The starting design is an 85-residue minibinder modelled against the NAD binding domain of 6-phosphogluconate dehydrogenase from Lentzea.

Target: MSHDVIVIGLGDLGGAAAHRLAARGLRVLGLDSRSQAELPSSDDAFRAGADLRFEETVIDFHVEPSGTGARVLTRSSTHTAPLLVICAGSDARSLLL

Starting binder: SPDEIEADPDDYEPPPAGSKLAFLREVGESDEDFLDGMMRFVDLNRPAPPPPLPIVINPFADEAERAEFARRFKALGFIVIRFRR

The predicted pose of the binder on its target:
């Protein structure tokens, strides 16, 4: 299954971002290390058809130098998409800086 | 910031296909304003075949941190787009 966008972080902002993108018709992959019960702000995105992976911890992400998209490594998998939305706060800062 | 291209969303032309783009949240910007800007960025960069590959970043904290993200992305070859409000 291909995705148009990966959203890292499904709290209040990331859940709303995933919802807006899914409602626009993009195929959304959302990733968060927390459980679904901890992330009620993601419920609308789920109903809009976003592919939400709870309890899936992002280890690293890599923006392809060629401009073809982003690669996100989790503990269990590797995901790619041409668009990356990072709503993970301080965790995202640590990964980039 | 010298590391960003300021753009008017009403007069925006996407960079060439294959360009690396980044879009960063403004410091102190409300969630709704950021989400509106994010969707505009996505919409303005989707329709061209082949489209540019936009990257949207929500960095946190303060102007110094935002500037460091912009510098990092520019150093990686990204065009960092900032819309006028």
């Amino acid at each position: 299954m291909s995705h148009d966008v990966i959203v890292i972080g499904l709290g209040d902002l990331g859940g709303a971002a995933a919802h807006r993108l899914a409602a626009r018709g993009l195929r959304v992959l959302g990733l968060d290390s927390r459980s679904q019960a901890e992330l009620p702000s993601s419920d609308d995105a789920f109903r809009a058809g976003a592919d939400l992976r709870f309890e899936e911890t992002v280890i690293d992400f890599h923006v392809e130098p060629s401009g073809t998209g982003a690669r996100v490594l989790t503990r269990s998998s590797t995901h790619t998409a041409p668009l990356l939305v990072i709503c993970a706060g301080s965790d995202a800062r640590s990964l980039l800086l | 910031s010298p590391d960003e291209i300021e753009a008017d969303p009403d007069d925006y032309e996407p960079p060439p296909a294959g360009s690396k783009l980044a879009f960063l949240r403004e410091v102190g910007e409300s969630d709704e304003d950021f989400l509106d800007g994010m969707m505009r960025f996505v919409d303005l960069n989707r329709p061209a075949p082949p489209p540019p590959l936009p990257i949207v970043i929500n960095p946190f904290a303060d102007e110094a941190e935002r500037a460091e993200f912009a510098r990092r992305f520019k150093a990686l070859g990204f065009i960092v787009i900032r819309f006028r409000r």

The binder's first helix lays L35, M38 and M39 across a hydrophobic patch around target L13, A17 and L21, while its E32, D36 and D43 form salt bridges with target R20 and R24. Its third strand pairs with the target backbone at L84, and its second helix brings F69 and F73 against target L96. All structures, and all judgements of whether binding rises, falls or holds, are computed rather than measured.

## Round 1

With D43F and F69L in the starting binder, computed binding goes down. F43 trades the salt bridge to target R24 for nonpolar contact with R24 and L26. L69 keeps only L96 of the three target residues the phenylalanine reached, and binder F34 loses target L13. Any of these losses could matter, and the start remains the current lead.

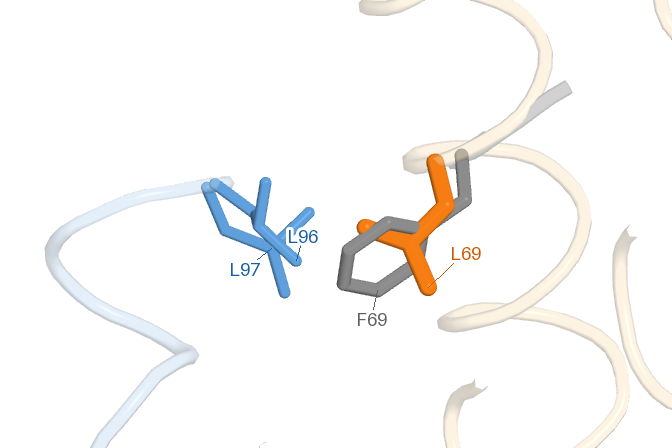
F69L near target L96 and L97, with the old binder laid onto the new pose; the old side chain is gray, the new one orange and target residues blue. The close-ups each come from a single predicted structure, whose polar contacts are dashed; the text goes by what most predictions agree on, which may be fewer bonds.

## Round 2

Substituting I57G and N58Y is expected to enhance affinity. In the loop after the third strand, I57 rested against target I86, whereas G57 makes a backbone hydrogen bond to it. N58 only grazed that residue, but Y58 lies against target G89, A92 and R93. Glycine may let the backbone approach while the ring covers new surface. Both substitutions go into the current lead.

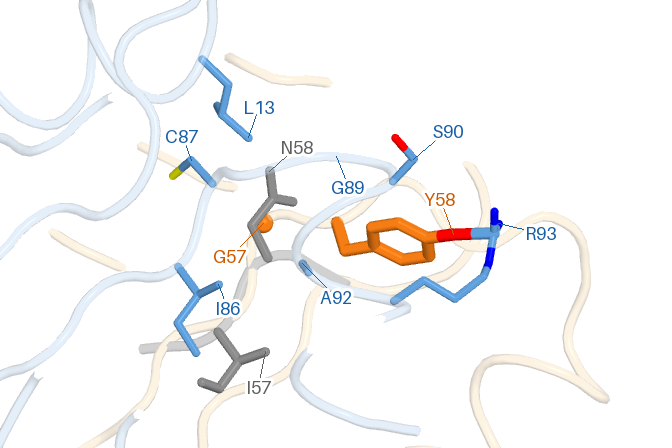
N58Y and I57G with target I86, G89, A92 and R93.

## Round 3

P49A with Y58N makes the design far less likely to bind, by the model, and no reliable placement emerges. Binder P49 had no consistent target contact, so losing the tyrosine's contacts is the likelier cause. Asparagine was compatible with a docked pose in the start, but there its neighbour was I57.

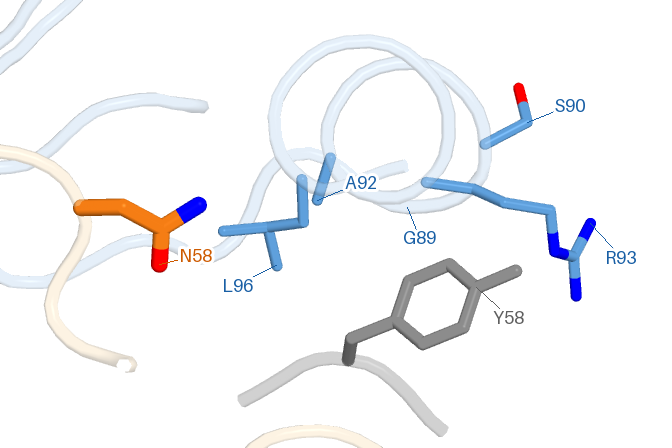
Y58N near target G89, A92 and R93, with the variant laid onto the earlier pose.

## Round 4

Under D36E and V56D, the modelled interface deteriorates sharply, leaving the pose uncertain. E36 retains the charge that paired with target R20. The harsher change is probably D56, which puts a carboxylate, costly to strip of water, where the strand's valine met target L96.

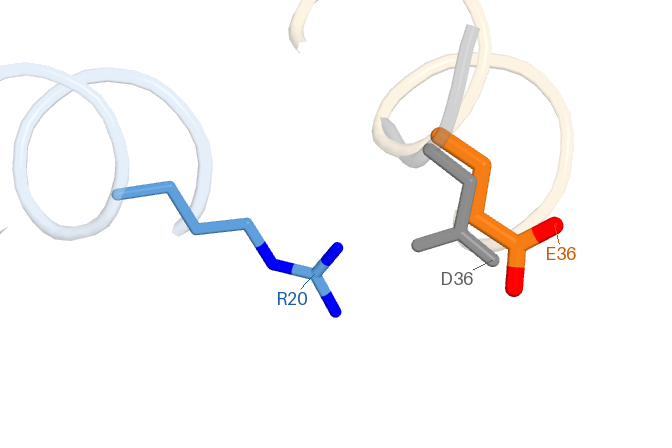
D36E beside target R20.

## Round 5

M38S and D43Y, both in the first helix, are expected to reduce affinity greatly. M38 sat among target A17, L21 and V85, a hydrophobic space that a short, polar serine would fill poorly. Tyrosine also removes the charge facing target R24. The variant cannot be placed with confidence, so both explanations rest on the old contacts.

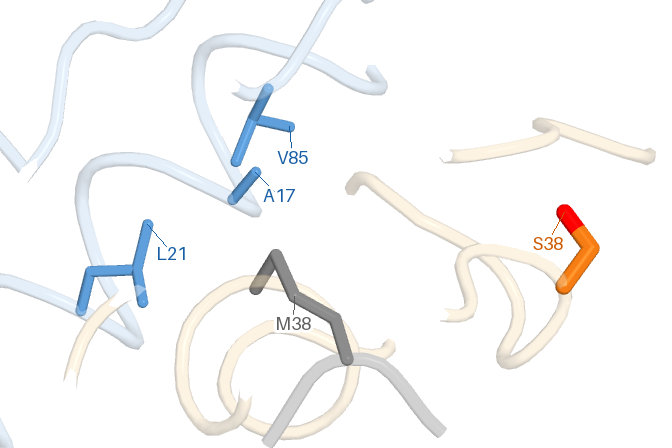
M38S among target A17, L21 and V85, superposed on the earlier pose.

## Round 6

Next come D36L and L53K, and computed binding drops steeply, with no dependable pose. Leucine cannot reproduce the salt bridge from D36 to target R20. Binder L53 leaned on target L83 while its backbone bonded to L84; lysine could keep that bond in principle, but its charge probably suits the nonpolar surroundings badly.

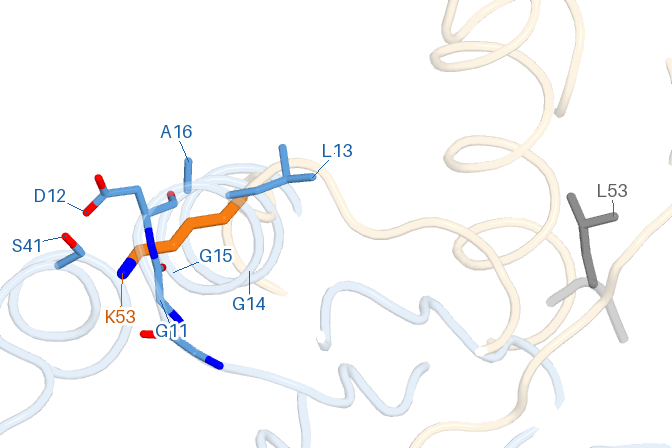
L53K, laid onto the earlier pose, with target residues L10 through A16 and S41.

## Round 7

With F41P and R46D, the model finds binding much less likely and settles on no clear arrangement. Binder F41 made no lasting target contact, but proline lacks an amide hydrogen and could disrupt the first helix. Aspartate, meanwhile, lacks the long side chain that R46 rested on target L26.

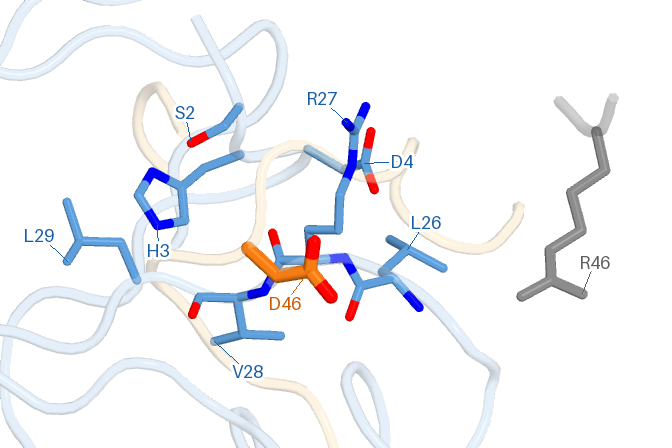
R46D near target L26 and R27, overlaid on the earlier pose.

## Round 8

D31M and F73L send computed binding far down, and the docking becomes unreliable. Binder D31 touched target L13, and F73 met target L96. Methionine looks a reasonable neighbour for leucine, which casts suspicion on the lost aromatic ring, though the contacts do not explain so large a fall.

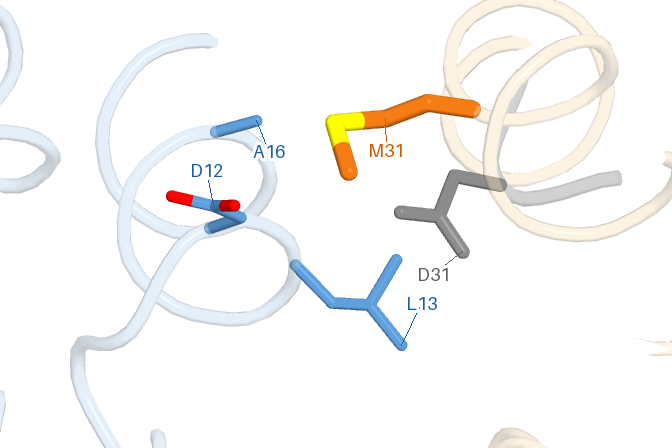
D31M with target D12, L13 and A16.

## Round 9

The pair G57Y and F78L is expected to reduce affinity substantially. Y57 keeps the backbone bond to target I86 and adds contact with target L13, I86 and C87, while L78 still meets target V63. Elsewhere, binder K20 gains a hydrogen bond to target P65 and binder R72 loses one to target L97. These contacts leave the result unexplained; strain from replacing glycine is one possibility.

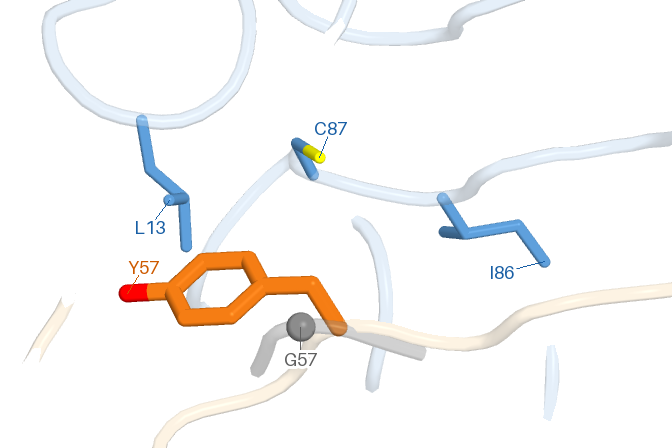
G57Y with target L13, I86 and C87.

## Round 10

When D31W joins Y58E, the modelled interface deteriorates badly and its geometry is left in doubt. Tryptophan adds considerable bulk where D31 met target L13. Glutamate might seem a match for target R93, but it offers no flat ring to cover target G89 and A92.

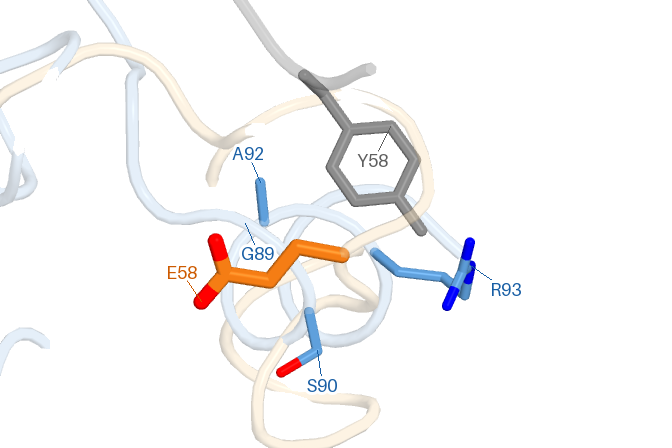
Y58E near target G89, A92 and R93, superposed on the earlier pose.

## Round 11

E32W and L35Q leave the binder much less likely to bind, by the model, and without a trustworthy pose. L35 was central to the first helix's contact, touching target L13, A16, A17 and R20, so glutamine would probably bury a polar amide. W32 also forfeits a salt bridge to target R20.

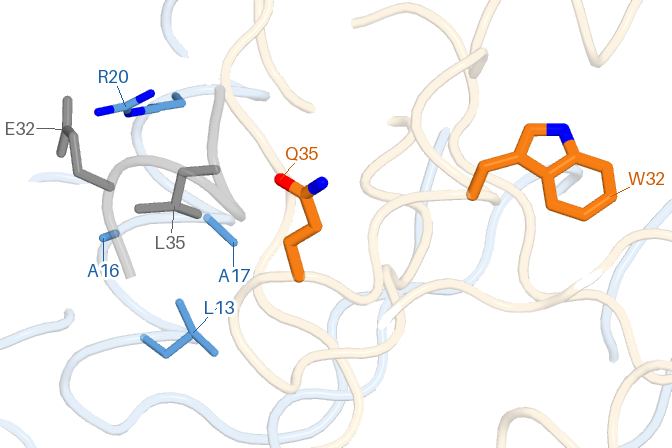
L35Q and E32W with target L13, A16, A17 and R20, laid onto the earlier pose.

## Round 12

With P52L and Y58R, computed binding falls heavily, and no convincing complex forms. P52, at the start of the third strand, lay against target G67 and G69. Arginine at binder position 58 would replace the ring with a positive charge beside target R93, a plausible repulsion, although this round cannot separate the two substitutions.

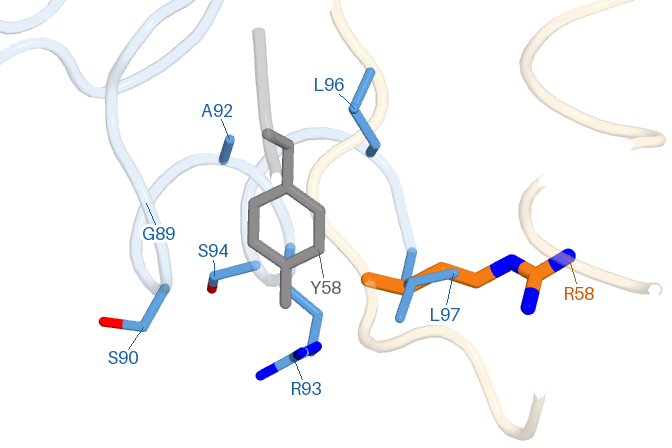
Y58R near target A92, R93 and L96, overlaid on the earlier pose.

## Round 13

K20E together with R46Y is expected to reduce affinity severely. Binder K20 only brushed target V63, R46 lay on target L26, and the variant's placement is unresolved. Such modest contacts explain little, though removing two positive charges from an already acidic binder might unsettle its fold.

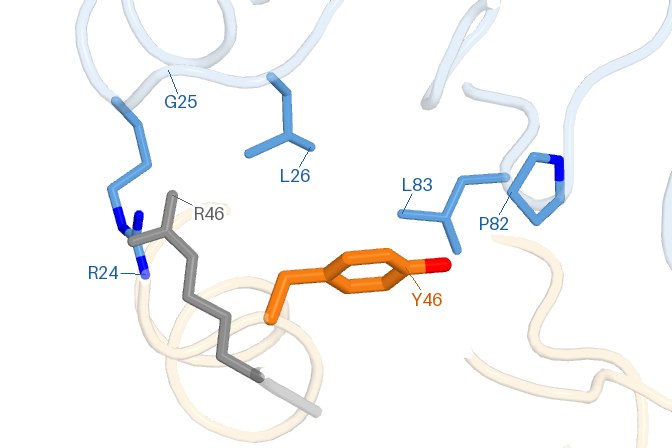
R46Y with target R24, L26, P82 and L83.

## Round 14

R46Q and Y58S make the modelled interface deteriorate markedly, to the point that its contacts cannot be read. Glutamine shortens the side chain that met target L26. Serine keeps a hydroxyl but has neither the reach nor the surface that tyrosine presented to target G89, A92 and R93.

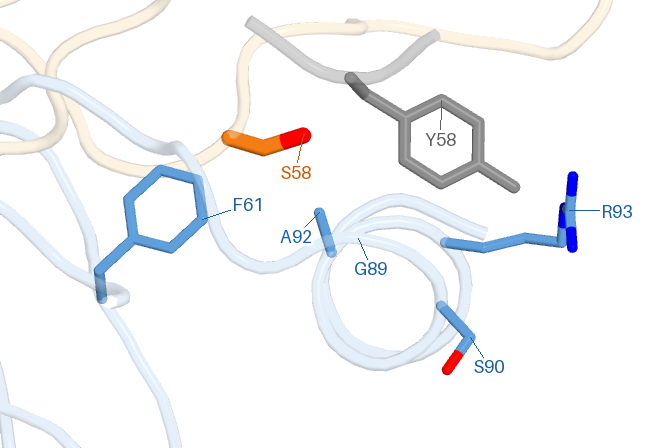
Y58S near target G89, A92 and R93, superposed on the earlier pose.

## Round 15

Carrying I55R and Y58K, the design is far less likely to bind, by the model, which gives it no firm orientation. Binder I55 sat against target L83 and V85, with backbone bonds to L84 and I86. Arginine would bring charge into that hydrophobic seam, while lysine removes the ring and may repel target R93.

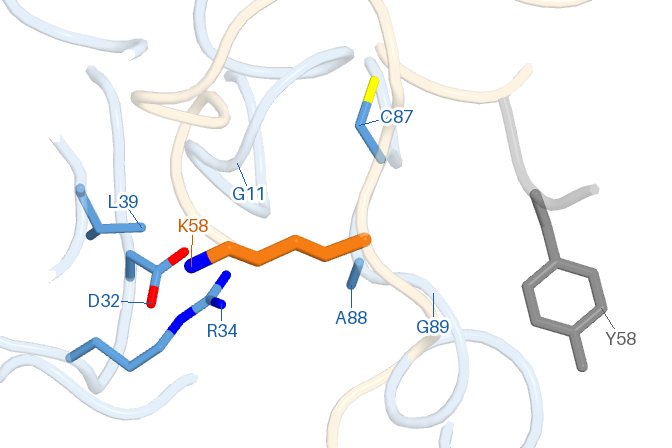
Y58K, laid onto the earlier pose, with target residues including C87, A88 and G89.

## Round 16

With P51E and P54V, the modelled interface improves. Both prolines made only glancing contact. E51 now hydrogen-bonds to the backbone of target G69, and V54 rests on target L84. Binder V42 and P52 gain target L83 and A70 respectively, though binder R72 loses its bond to target L97. Valine favours strand geometry, so the pairing may become more regular. This variant becomes the current lead.

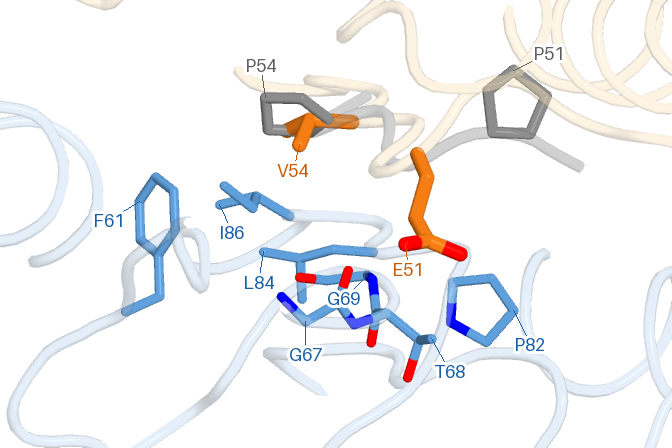
P51E and P54V with target G69, P82 and L84.

## Round 17

P52L and F69V send computed binding up. L52 keeps target G69 and A70 and exchanges V63 for P82; V69 keeps target L96 and exchanges R93 for L97. Binder Y58 gains target L96 and binder E65 gains L97, while binder E68 loses a salt bridge to target R93. The smaller valine may give its neighbours room to settle. Both substitutions enter the current lead, which suggests that Y58R was the trouble in round 12, although the background differs.

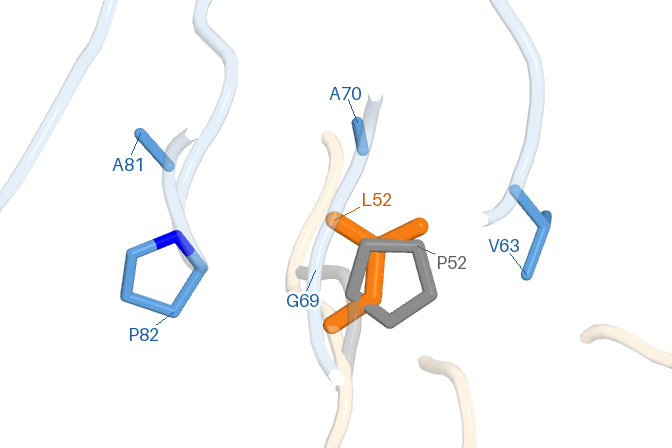
P52L with target V63, G69, A70 and P82.

## Round 18

D43L and E51Q are expected to leave affinity about the same. L43 touches target R24 without the salt bridge, and Q51 keeps the backbone bond to target G69 while adding a hydrogen bond to G67. Either the bridge is dispensable or the gains offset it. The current lead stays.

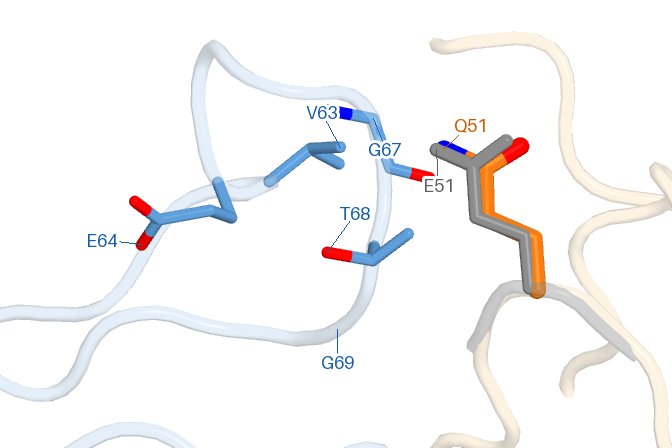
E51Q beside target G67, T68 and G69.

## Round 19

With E51R and E65D, computed binding is essentially unchanged. R51 loses the bond to target G69 and only skims T68 and P82, while D65 preserves both the salt bridge to target R93 and contact with L97. Binder R46, L52 and Y58 gain target L26, T68 and G89 respectively, perhaps compensating. Neither substitution is kept.

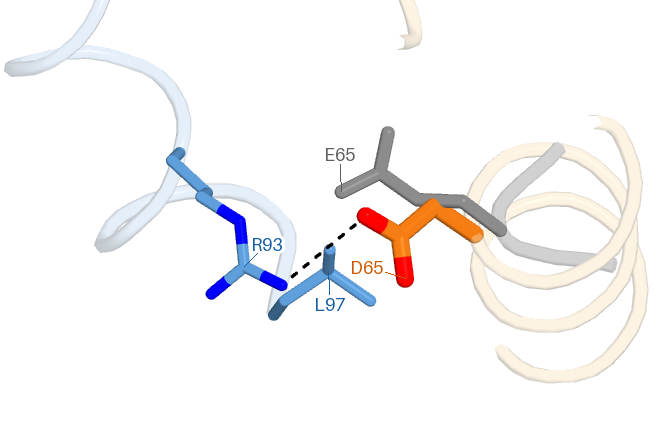
E65D with target R93 and L97.

## What the predictions favor

The best design overall comes from round 17: SPDEIEADPDDYEPPPAGSKLAFLREVGESDEDFLDGMMRFVDLNRPAPPELLVIVGYPFADEAERAEVARRFKALGFIVIRFRR

It carries P51E, P52L, P54V, I57G, N58Y and F69V. Its interface is confidently modelled, and its predicted binding is far better than that of the start.

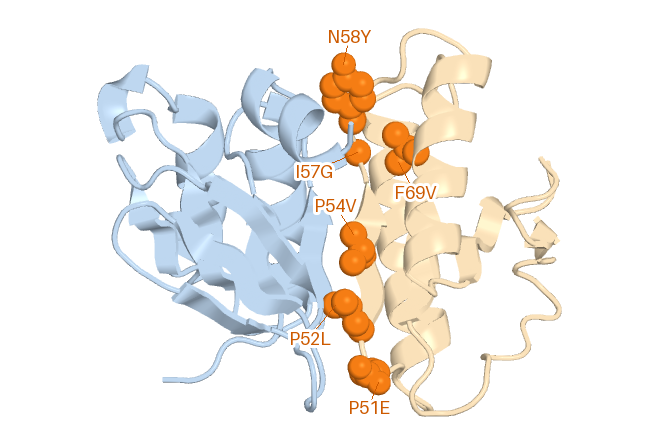
The whole final complex, with the target pale blue, the binder pale orange and side chains that differ from the start as orange spheres.

Because substitutions always came in pairs, preferences at single positions are inferences. On the binder's first helix, the predictions favor hydrophobic side chains at 35, 38 and 39 against the patch around target L13, A17 and L21, with acids at 32 and 36 facing target R20. Along the third strand, they favor aliphatic residues from 52 to 56 and a backbone able to pair with target P82, L84 and I86. Glycine at binder 57 and tyrosine at 58 carry that contact on toward target R93 and L96. On the second helix, nonpolar residues at 69 and 73 cover target L96, with valine sufficient at 69 in the final setting, and an acid at 65 pairs with target R93.

Binder positions 43 and 51 appear to allow some variety. The changes to avoid, on these predictions, are proline within the first helix, polar residues at 35 or 38, charges at 53, 55 or 56, a bulky ring at 57, and small polar or charged replacements for Y58.